# A minibinder on a putative phage metallopeptidase domain

The surface covered on this bacterial target, a putative phage metallopeptidase domain-containing protein, had three main parts: a helix mixing nonpolar and charged side chains, a neighbouring loop, and an exposed strand edge. Against them lay a 93-residue minibinder. All structures and binding outcomes here were computed, not measured.

Target sequence: MQKRPYPPENILGLEPEFDGYEFEPAPEVKKWIWDTFIQPDGELYNEDHDHISAFEGSFFEVLWASGGFIKGERLVLGQCEKVMFRAGGWQKARQELQMRRWFGHVPEYLITLDAQHCADCTDMEFCALVEHELYHIGVKRDEDGNMLMSR

Starting binder sequence: SDDYGYDEDGNGLSSYAVKLTLMIMLRLYQRGVLSPLELGEAFNIFLSNHPNADPRDPVFQELARILKENRDKVPDKNFRGYRRVMKRNRLPQ

Predicted starting complex, target first:
Amino acid sequence: MQKRPYPPENILGLEPEFDGYEFEPAPEVKKWIWDTFIQPDGELYNEDHDHISAFEGSFFEVLWASGGFIKGERLVLGQCEKVMFRAGGWQKARQELQMRRWFGHVPEYLITLDAQHCADCTDMEFCALVEHELYHIGVKRDEDGNMLMSR
Amino acid sequence: SDDYGYDEDGNGLSSYAVKLTLMIMLRLYQRGVLSPLELGEAFNIFLSNHPNADPRDPVFQELARILKENRDKVPDKNFRGYRRVMKRNRLPQ
């Protein structure tokens, strides 16, 4: 199996509970995802994600987070969010500026990964986490098998 | 929940996360990336760390079937994690 990316040292070993969360844009993970899961010659190519390759530009971006968080009964190690700003005016503008500073644009989807978990997990656990997040950029299929965008 | 994570009891990855990791192993084998020996090593290491895996899961069963069919290429030591899961569930190996 090809070597998967690892988080940078500056985001590891932190205590977000005390110091707040830190984040690092992860263009290397985005490229690895594209080469591994999206391109047909990728080691883990999965046709369920073909809809992602149909979009021009950066449809999704990846972000390292300095740690996970508790949601209900689970420690969350990754998340995929459709990027939608509910606020208007300057609040929206600040949120858009943050995306542009990280990625140079505002993506449709943002995948956030717990850097400490990803540094400590096995390669196959990393692949499983990533594929789970890709399914959040999912597609419904109608009765003829045609793709519909997931909500 | 559709979030990937650890269960609240601290025993490791959620049942969903365990299943996804087994599916990754199977796909890597099916695409020729892993040899039977490499698959056996990965399966053993993973199950040793996650003995709560469900042996009734079709993906678990298919991985086990593949490794047993390739027993001449997979050292007995690489079945330790599998045997631990089967014993925990009171199932024959």
């Amino acid at each position: 199996m090809q070597k998967r990316p690892y988080p940078p040292e500056n985001i590891l070993g932190l205590e977000p509970e005390f110091d707040g969360y830190e984040f690092e844009p992860a263009p290397e993970v985005k490229k690895w995802i594209w080469d591994t899961f999206i391109q047909p010659d990728g080691e883990l190519y999965n046709e369920d994600h073909d809809h992602i390759s149909a979009f021009e530009g950066s449809f999704f971006e990846v972000l390292w987070a300095s740690g996970g968080f508790i949601k209900g009964e689970r420690l969350v190690l990754g998340q995929c969010e459709k990027v939608m700003f509910r606020a208007g005016g300057w609040q929206k503008a600040r949120q858009e500026l943050q995306m542009r500073r990280w990625f140079g644009h505002v993506p449709e989807y943002l995948i956030t990964l717990d850097a400490q978990h990803c540094a400590d997990c096995t390669d196959m656990e990393f692949c499983a986490l990533v594929e789970h997040e890709l399914y959040h950029i999912g597609v419904k299929r109608d009765e003829d098998g045609n793709m519909l965008m997931s909500r | 929940s559709d979030d990937y994570g650890y269960d609240e009891d601290g025993n490791g990855l959620s049942s969903y996360a365990v299943k996804l990791t087994l599916m990754i192993m199977l796909r890597l084998y099916q695409r020729g990336v892993l040899s039977p020996l490499e698959l056996g090593e990965a399966f053993n290491i993973f199950l040793s760390n996650h003995p709560n895996a469900d042996p009734r899961d079709p993906v678990f069963q298919e991985l086990a079937r593949i490794l047993k069919e390739n027993r001449d290429k997979v050292p007995d030591k690489n079945f330790r994690g599998y045997r631990r899961v089967m014993k925990r569930n009171r199932l024959p190996q």

The binder's first helix lay across Met124, Cys127 and Ala128 of the target helix and reached Leu44 in the target loop. Its short strand paired with target Leu75, and its second helix met target Met124 and Glu125. Each candidate was compared with the parent sequence, meaning the best design up to that point.

## The first helix and the N-terminal loop

For L13V/I24M/R27Y, the model predicted greatly impaired binding. In the parent, binder loop residue Leu13 rested against target Glu125, and Ile24 on the first helix nestled among target Leu44, Cys127 and Ala128. A turn further on, binder Arg27 formed a salt bridge with target Glu131 and a hydrogen bond to the backbone of target Leu44. The candidate could not be placed reliably. Tyrosine's lack of a positive charge was one plausible cause, though the three substitutions could not be separated.

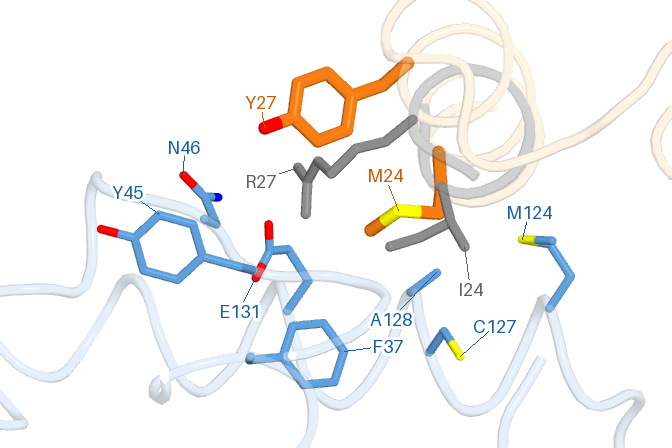
I24M and R27Y near target Asn46, Cys127, Ala128 and Glu131, with old side chains gray, new ones orange and target residues blue. Throughout, dashed lines are the polar contacts of just the one model drawn; some don't hold up in repeat predictions, and the text doesn't count them.

Should the binder carry T21S/I24T, its affinity was expected to fall. Both substitutions shrank side chains on the first helix. Binder Thr21 had pressed against target Met124 and Glu125, which serine only grazed, while Thr24 kept target Leu44 but lost Cys127 and Ala128. Binder Asp7 also lost its salt bridge to target Arg74. Less buried nonpolar surface probably accounted for the decline.

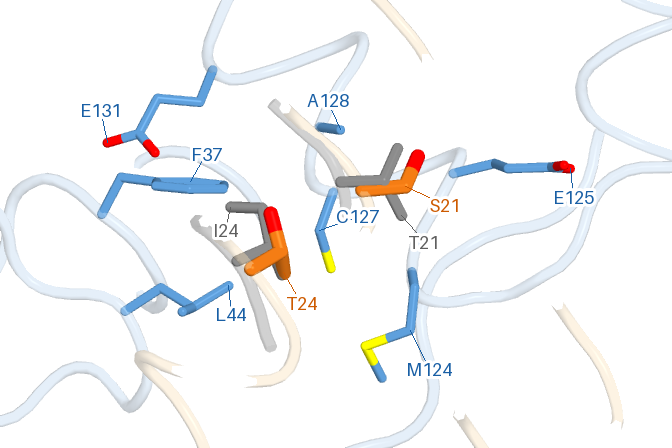
T21S and I24T beside target Leu44, Met124, Glu125, Cys127 and Ala128.

As I read the prediction, Y4H/R27W was a large loss for binding. Tyr4, in the binder's N-terminal loop, had lain against target Leu77, Ala128, Leu129 and His132. Histidine offered that mostly nonpolar patch a smaller, more polar ring, and tryptophan could not replace the salt bridge of binder Arg27. With no dependable complex to inspect, either explanation remained a guess.

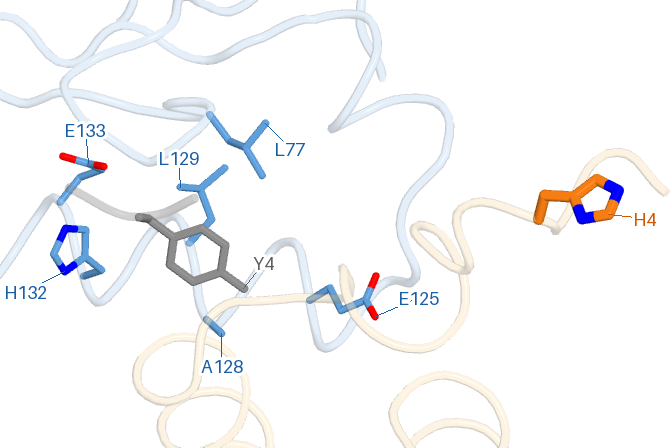
Y4H, overlaid on the parent's pose, near target Leu77, Ala128, Leu129 and His132.

With D3M/R27F/L34V installed, the design was predicted to be a far inferior binder. Binder Asp3 had made a backbone hydrogen bond with target Arg74, and Leu34, in the loop after the first helix, had touched target Met124. No trustworthy arrangement emerged for the new residues. Removal of binder Arg27 was again a suspect, although the two loop substitutions may have contributed.

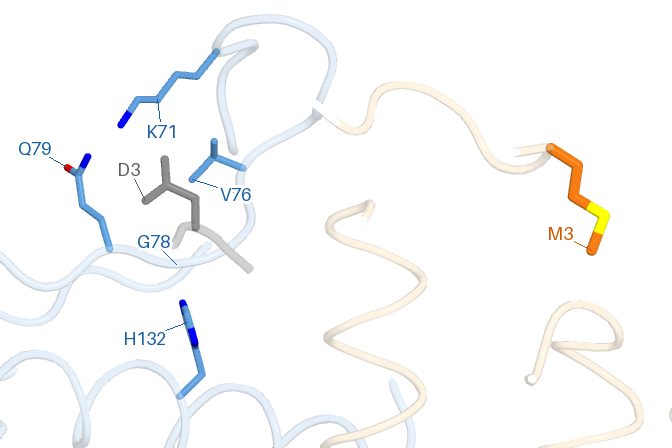
D3M, overlaid on the parent's pose, near target Val76, Gly78 and His132.

## Around the target's Ala128 and Glu131

In silico, the affinity of I24Y/A42V declined relative to the parent sequence. Binder Tyr24 reached target Met124 and Glu131 but gave up Leu44, while Val42 on the second helix met target Met124 as alanine had. Elsewhere, binder Tyr16 lost its hydrogen bond to target His132, and binder Tyr4 left target Leu77. The added bulk may have nudged the binder out of its seat.

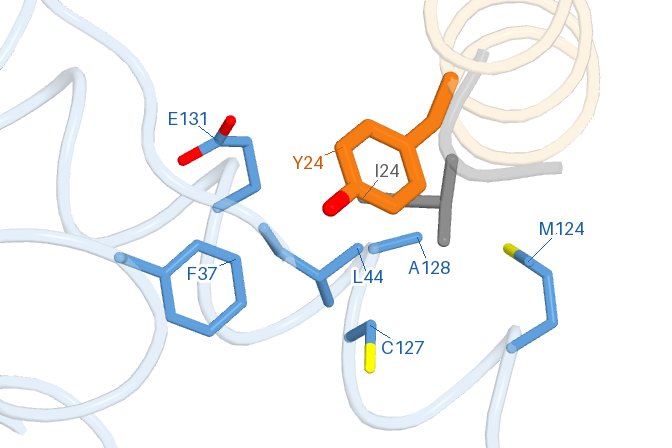
I24Y among target Leu44, Met124, Cys127, Ala128 and Glu131.

The model's verdict on T21V/R27H was impaired binding. Binder Val21 kept threonine's contacts and added target Ala128. Binder His27 still touched target Leu44, but lost the hydrogen bond to its backbone, the contact with target Asn46 and the salt bridge to target Glu131. This pointed toward the short, largely neutral histidine as the cause, without isolating it.

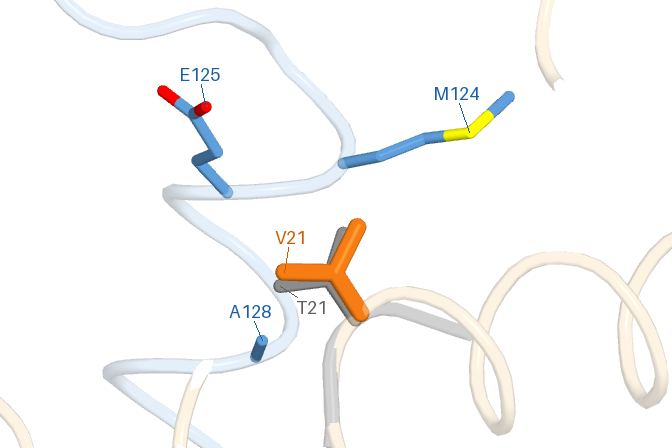
T21V beside target Met124, Glu125 and Ala128.

A binder carrying D3W/I24W was expected to lose affinity. Binder Trp3 made backbone hydrogen bonds with target Leu77 and Gly78 and settled against Ala128, Leu129 and His132, while binder Tyr4 lost most of its hold on that patch. Binder Trp24 gained target Phe37 and Glu131 but lost Cys127. The new contacts seemed largely to displace old ones, so their abundance was a poor guide to the outcome.

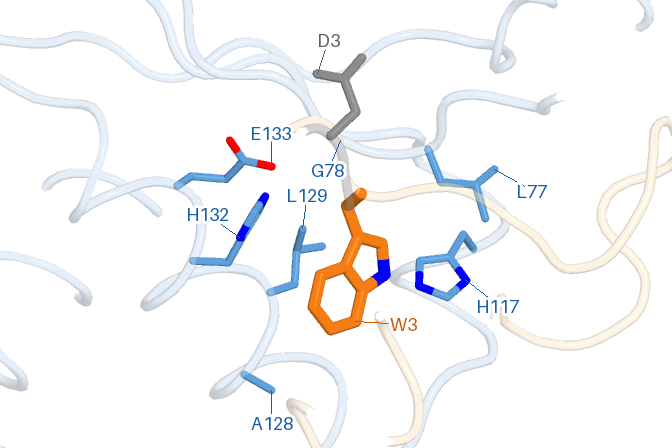
D3W near target Leu77, Gly78, His117, Leu129 and His132.

I took the prediction for R27Y/L28K as a heavy loss for binding. Leu28, on the binder's first helix, had sat among target Met1, Leu44 and Met124. Lysine would bring a charge into these greasy surroundings, just as tyrosine removed the charge that paired with target Glu131. Both were plausible costs, but the modelled complex was too uncertain to check them.

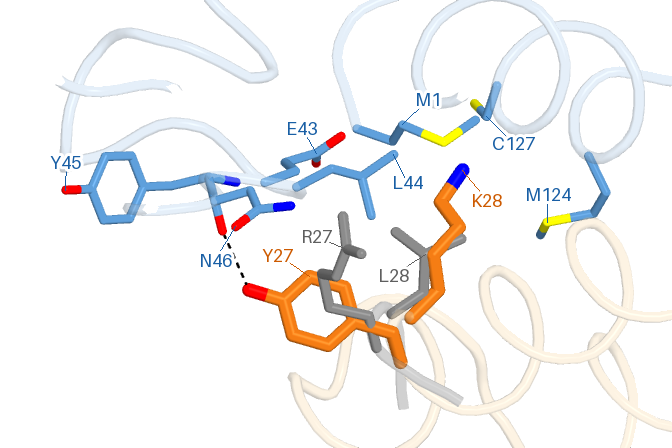
R27Y and L28K near target Met1, Leu44, Asn46 and Met124.

Once D3F/Y4H/R27W was installed, the modelled binder was much poorer. This candidate repeated an earlier pair of substitutions and added a phenylalanine in the N-terminal loop. It likewise had no convincing placement, suggesting that the extra ring could not make up for losing binder Tyr4 and Arg27 together.

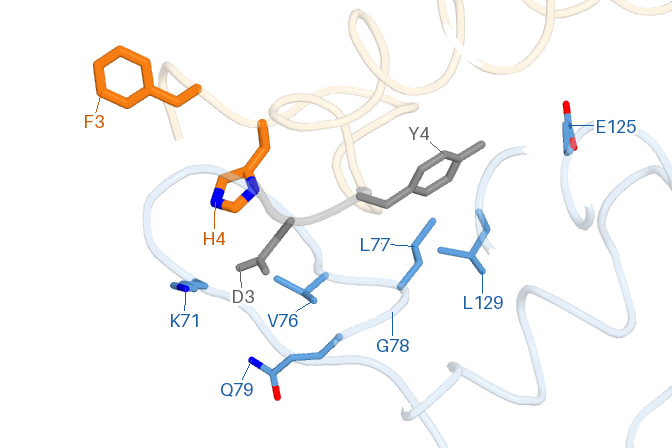
D3F and Y4H, overlaid on the parent's pose, near target Val76, Leu77 and Leu129.

The computed affinity of Y6F/Y16R/I24K fell far below the parent's. Tyr6 on the binder strand had paired backbones with target Leu75, and Tyr16 on the first helix had hydrogen-bonded to target His132. Phenylalanine could in principle preserve the pairing, so I suspected the new charges, especially lysine in the nonpolar seat of binder Ile24. No reliable structure tested that idea. The starting sequence was still the parent.

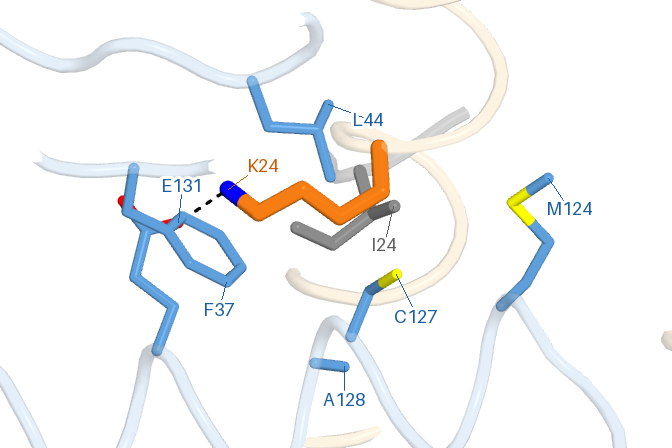
I24K near target Leu44, Cys127, Ala128 and Glu131.

## The interface rim and the second helix

For R31S/E41V, the model predicted improved binding, and this candidate became the parent sequence. Arg31, at the end of the binder's first helix, had hydrogen-bonded to the backbone of target Pro40, Gly42 and Glu43, whereas serine merely brushed Glu43. Position 41, on the binder's second helix, had no lasting target contact before or after. The contacts did not explain the gain.

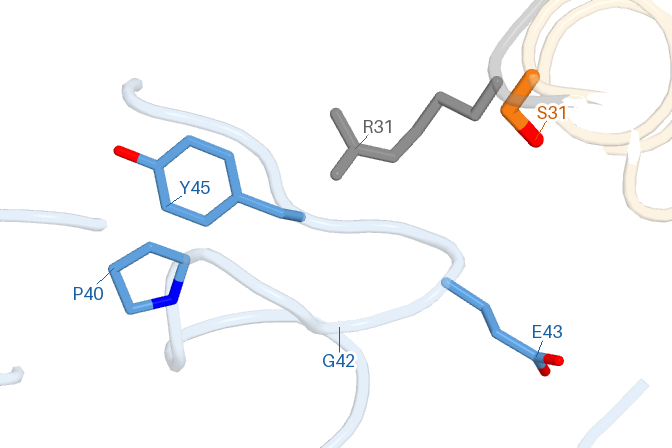
R31S beside target Pro40, Gly42, Glu43 and Tyr45.

Should the binder carry Y4M/A42S, its affinity was expected to hold roughly steady, and the parent was retained. Binder Met4 only skimmed target His132 and His136, giving up tyrosine's packing and its hydrogen bond to the backbone of target Glu125. Binder Ser42 sat more firmly against target Met124 than alanine had in this parent. Either the effects offset each other, or Tyr4 mattered less than its contacts implied.

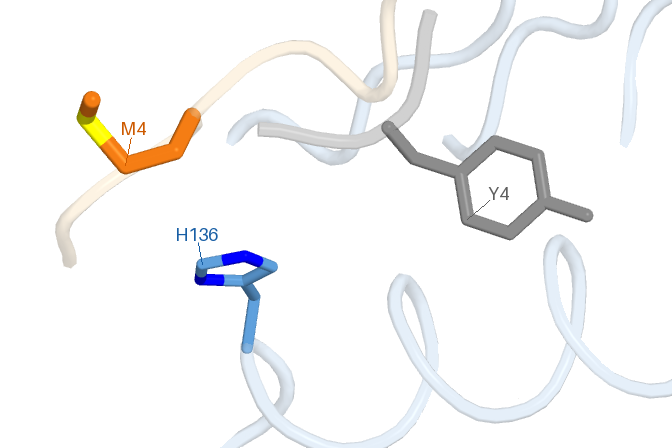
Y4M near target His136, with the parent binder overlaid on the candidate's pose.

With S35T/F46H installed, the design was predicted to be a superior binder, and both substitutions were carried forward. Binder loop position 35 made no steady target contact either way. On the second helix, Phe46 had leaned on target Glu125, which histidine touched only lightly. Meanwhile binder Asp3 gained a salt bridge to target Arg74, and binder Tyr6 a hydrogen bond to target His117. A polar ring may have suited the carboxylate better, but neither substitution was tested alone.

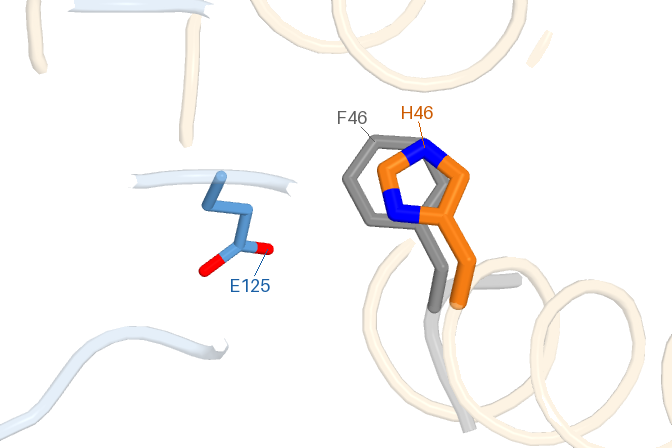
F46H beside target Glu125.

## Near the target's Arg74

To my eye, the prediction made S14D/I24W a large loss for binding, so the parent stayed. Binder loop residue Ser14 had rested against target Arg74, and binder Ile24 still lay among target Leu44, Cys127 and Ala128. The candidate found no credible binding position. Although aspartate might have paired with the arginine, it could also have disturbed the loop, and tryptophan probably fitted isoleucine's site poorly.

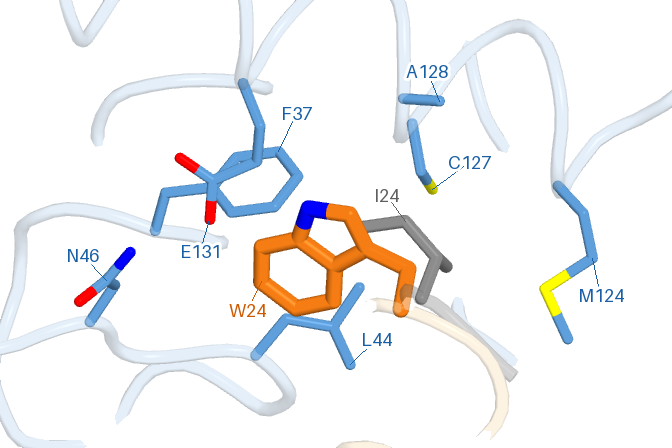
I24W near target Phe37, Leu44, Cys127, Ala128 and Glu131.

In silico, the affinity of D7E/A64V/E69A improved over the parent sequence, and all three substitutions were kept. On the binder strand, Glu7 preserved aspartate's salt bridge to target Arg74 and also lay against that residue, plausibly through its extra methylene. Binder His46 gained a hydrogen bond to target Glu125, and binder Ile24 reached target Met124. Positions 64 and 69, on the binder's third helix, had no persistent target contacts, though an indirect contribution remained possible.

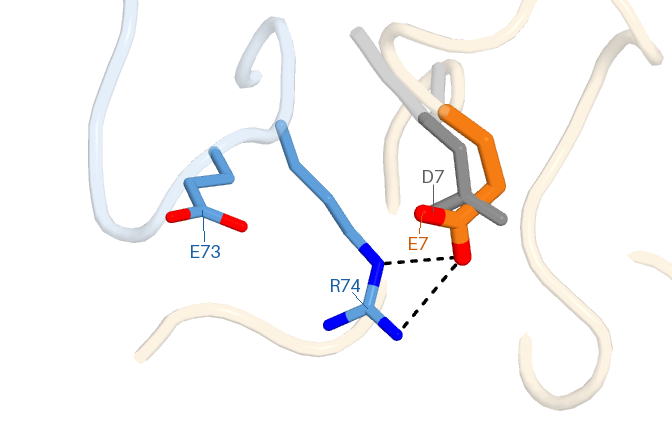
D7E beside target Glu73 and Arg74.

## The interface as a whole

The best design carried D7E/R31S/S35T/E41V/F46H/A64V/E69A. It was predicted to bind far better than the starting sequence, with a confidently modelled interface.

Final binder sequence: SDDYGYEEDGNGLSSYAVKLTLMIMLRLYQSGVLTPLELGVAFNIHLSNHPNADPRDPVFQELVRILKANRDKVPDKNFRGYRRVMKRNRLPQ

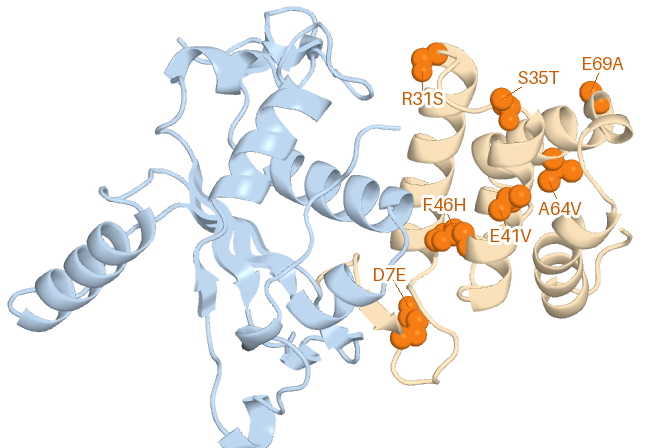
The final complex, with the target pale blue, the binder pale orange and side chains that differ from the start as orange spheres.

The predictions favored a binder that kept a medium-sized, branched hydrophobe at position 24 and arginine at 27, bridging the target's Leu44 backbone and Glu131. Every candidate that replaced either fared worse, although always alongside other substitutions. Around these, binder Thr21, Met25, Leu28 and Leu34 covered target Met124, while binder Tyr16 and Leu20 met target His132.

At the edges, the favored design paired binder Tyr6 with the target strand, offered acidic Asp3 and Glu7 to target Arg74, and gave target Glu125 hydrogen-bonding partners in binder His46 and His50. Binder Arg31 appeared dispensable, and Tyr4 was replaceable in one combination. The predictions argued against shrinking both binder positions 21 and 24, putting aromatic rings at 24 or 27, and bringing lysine into the nonpolar sites at 24 or 28.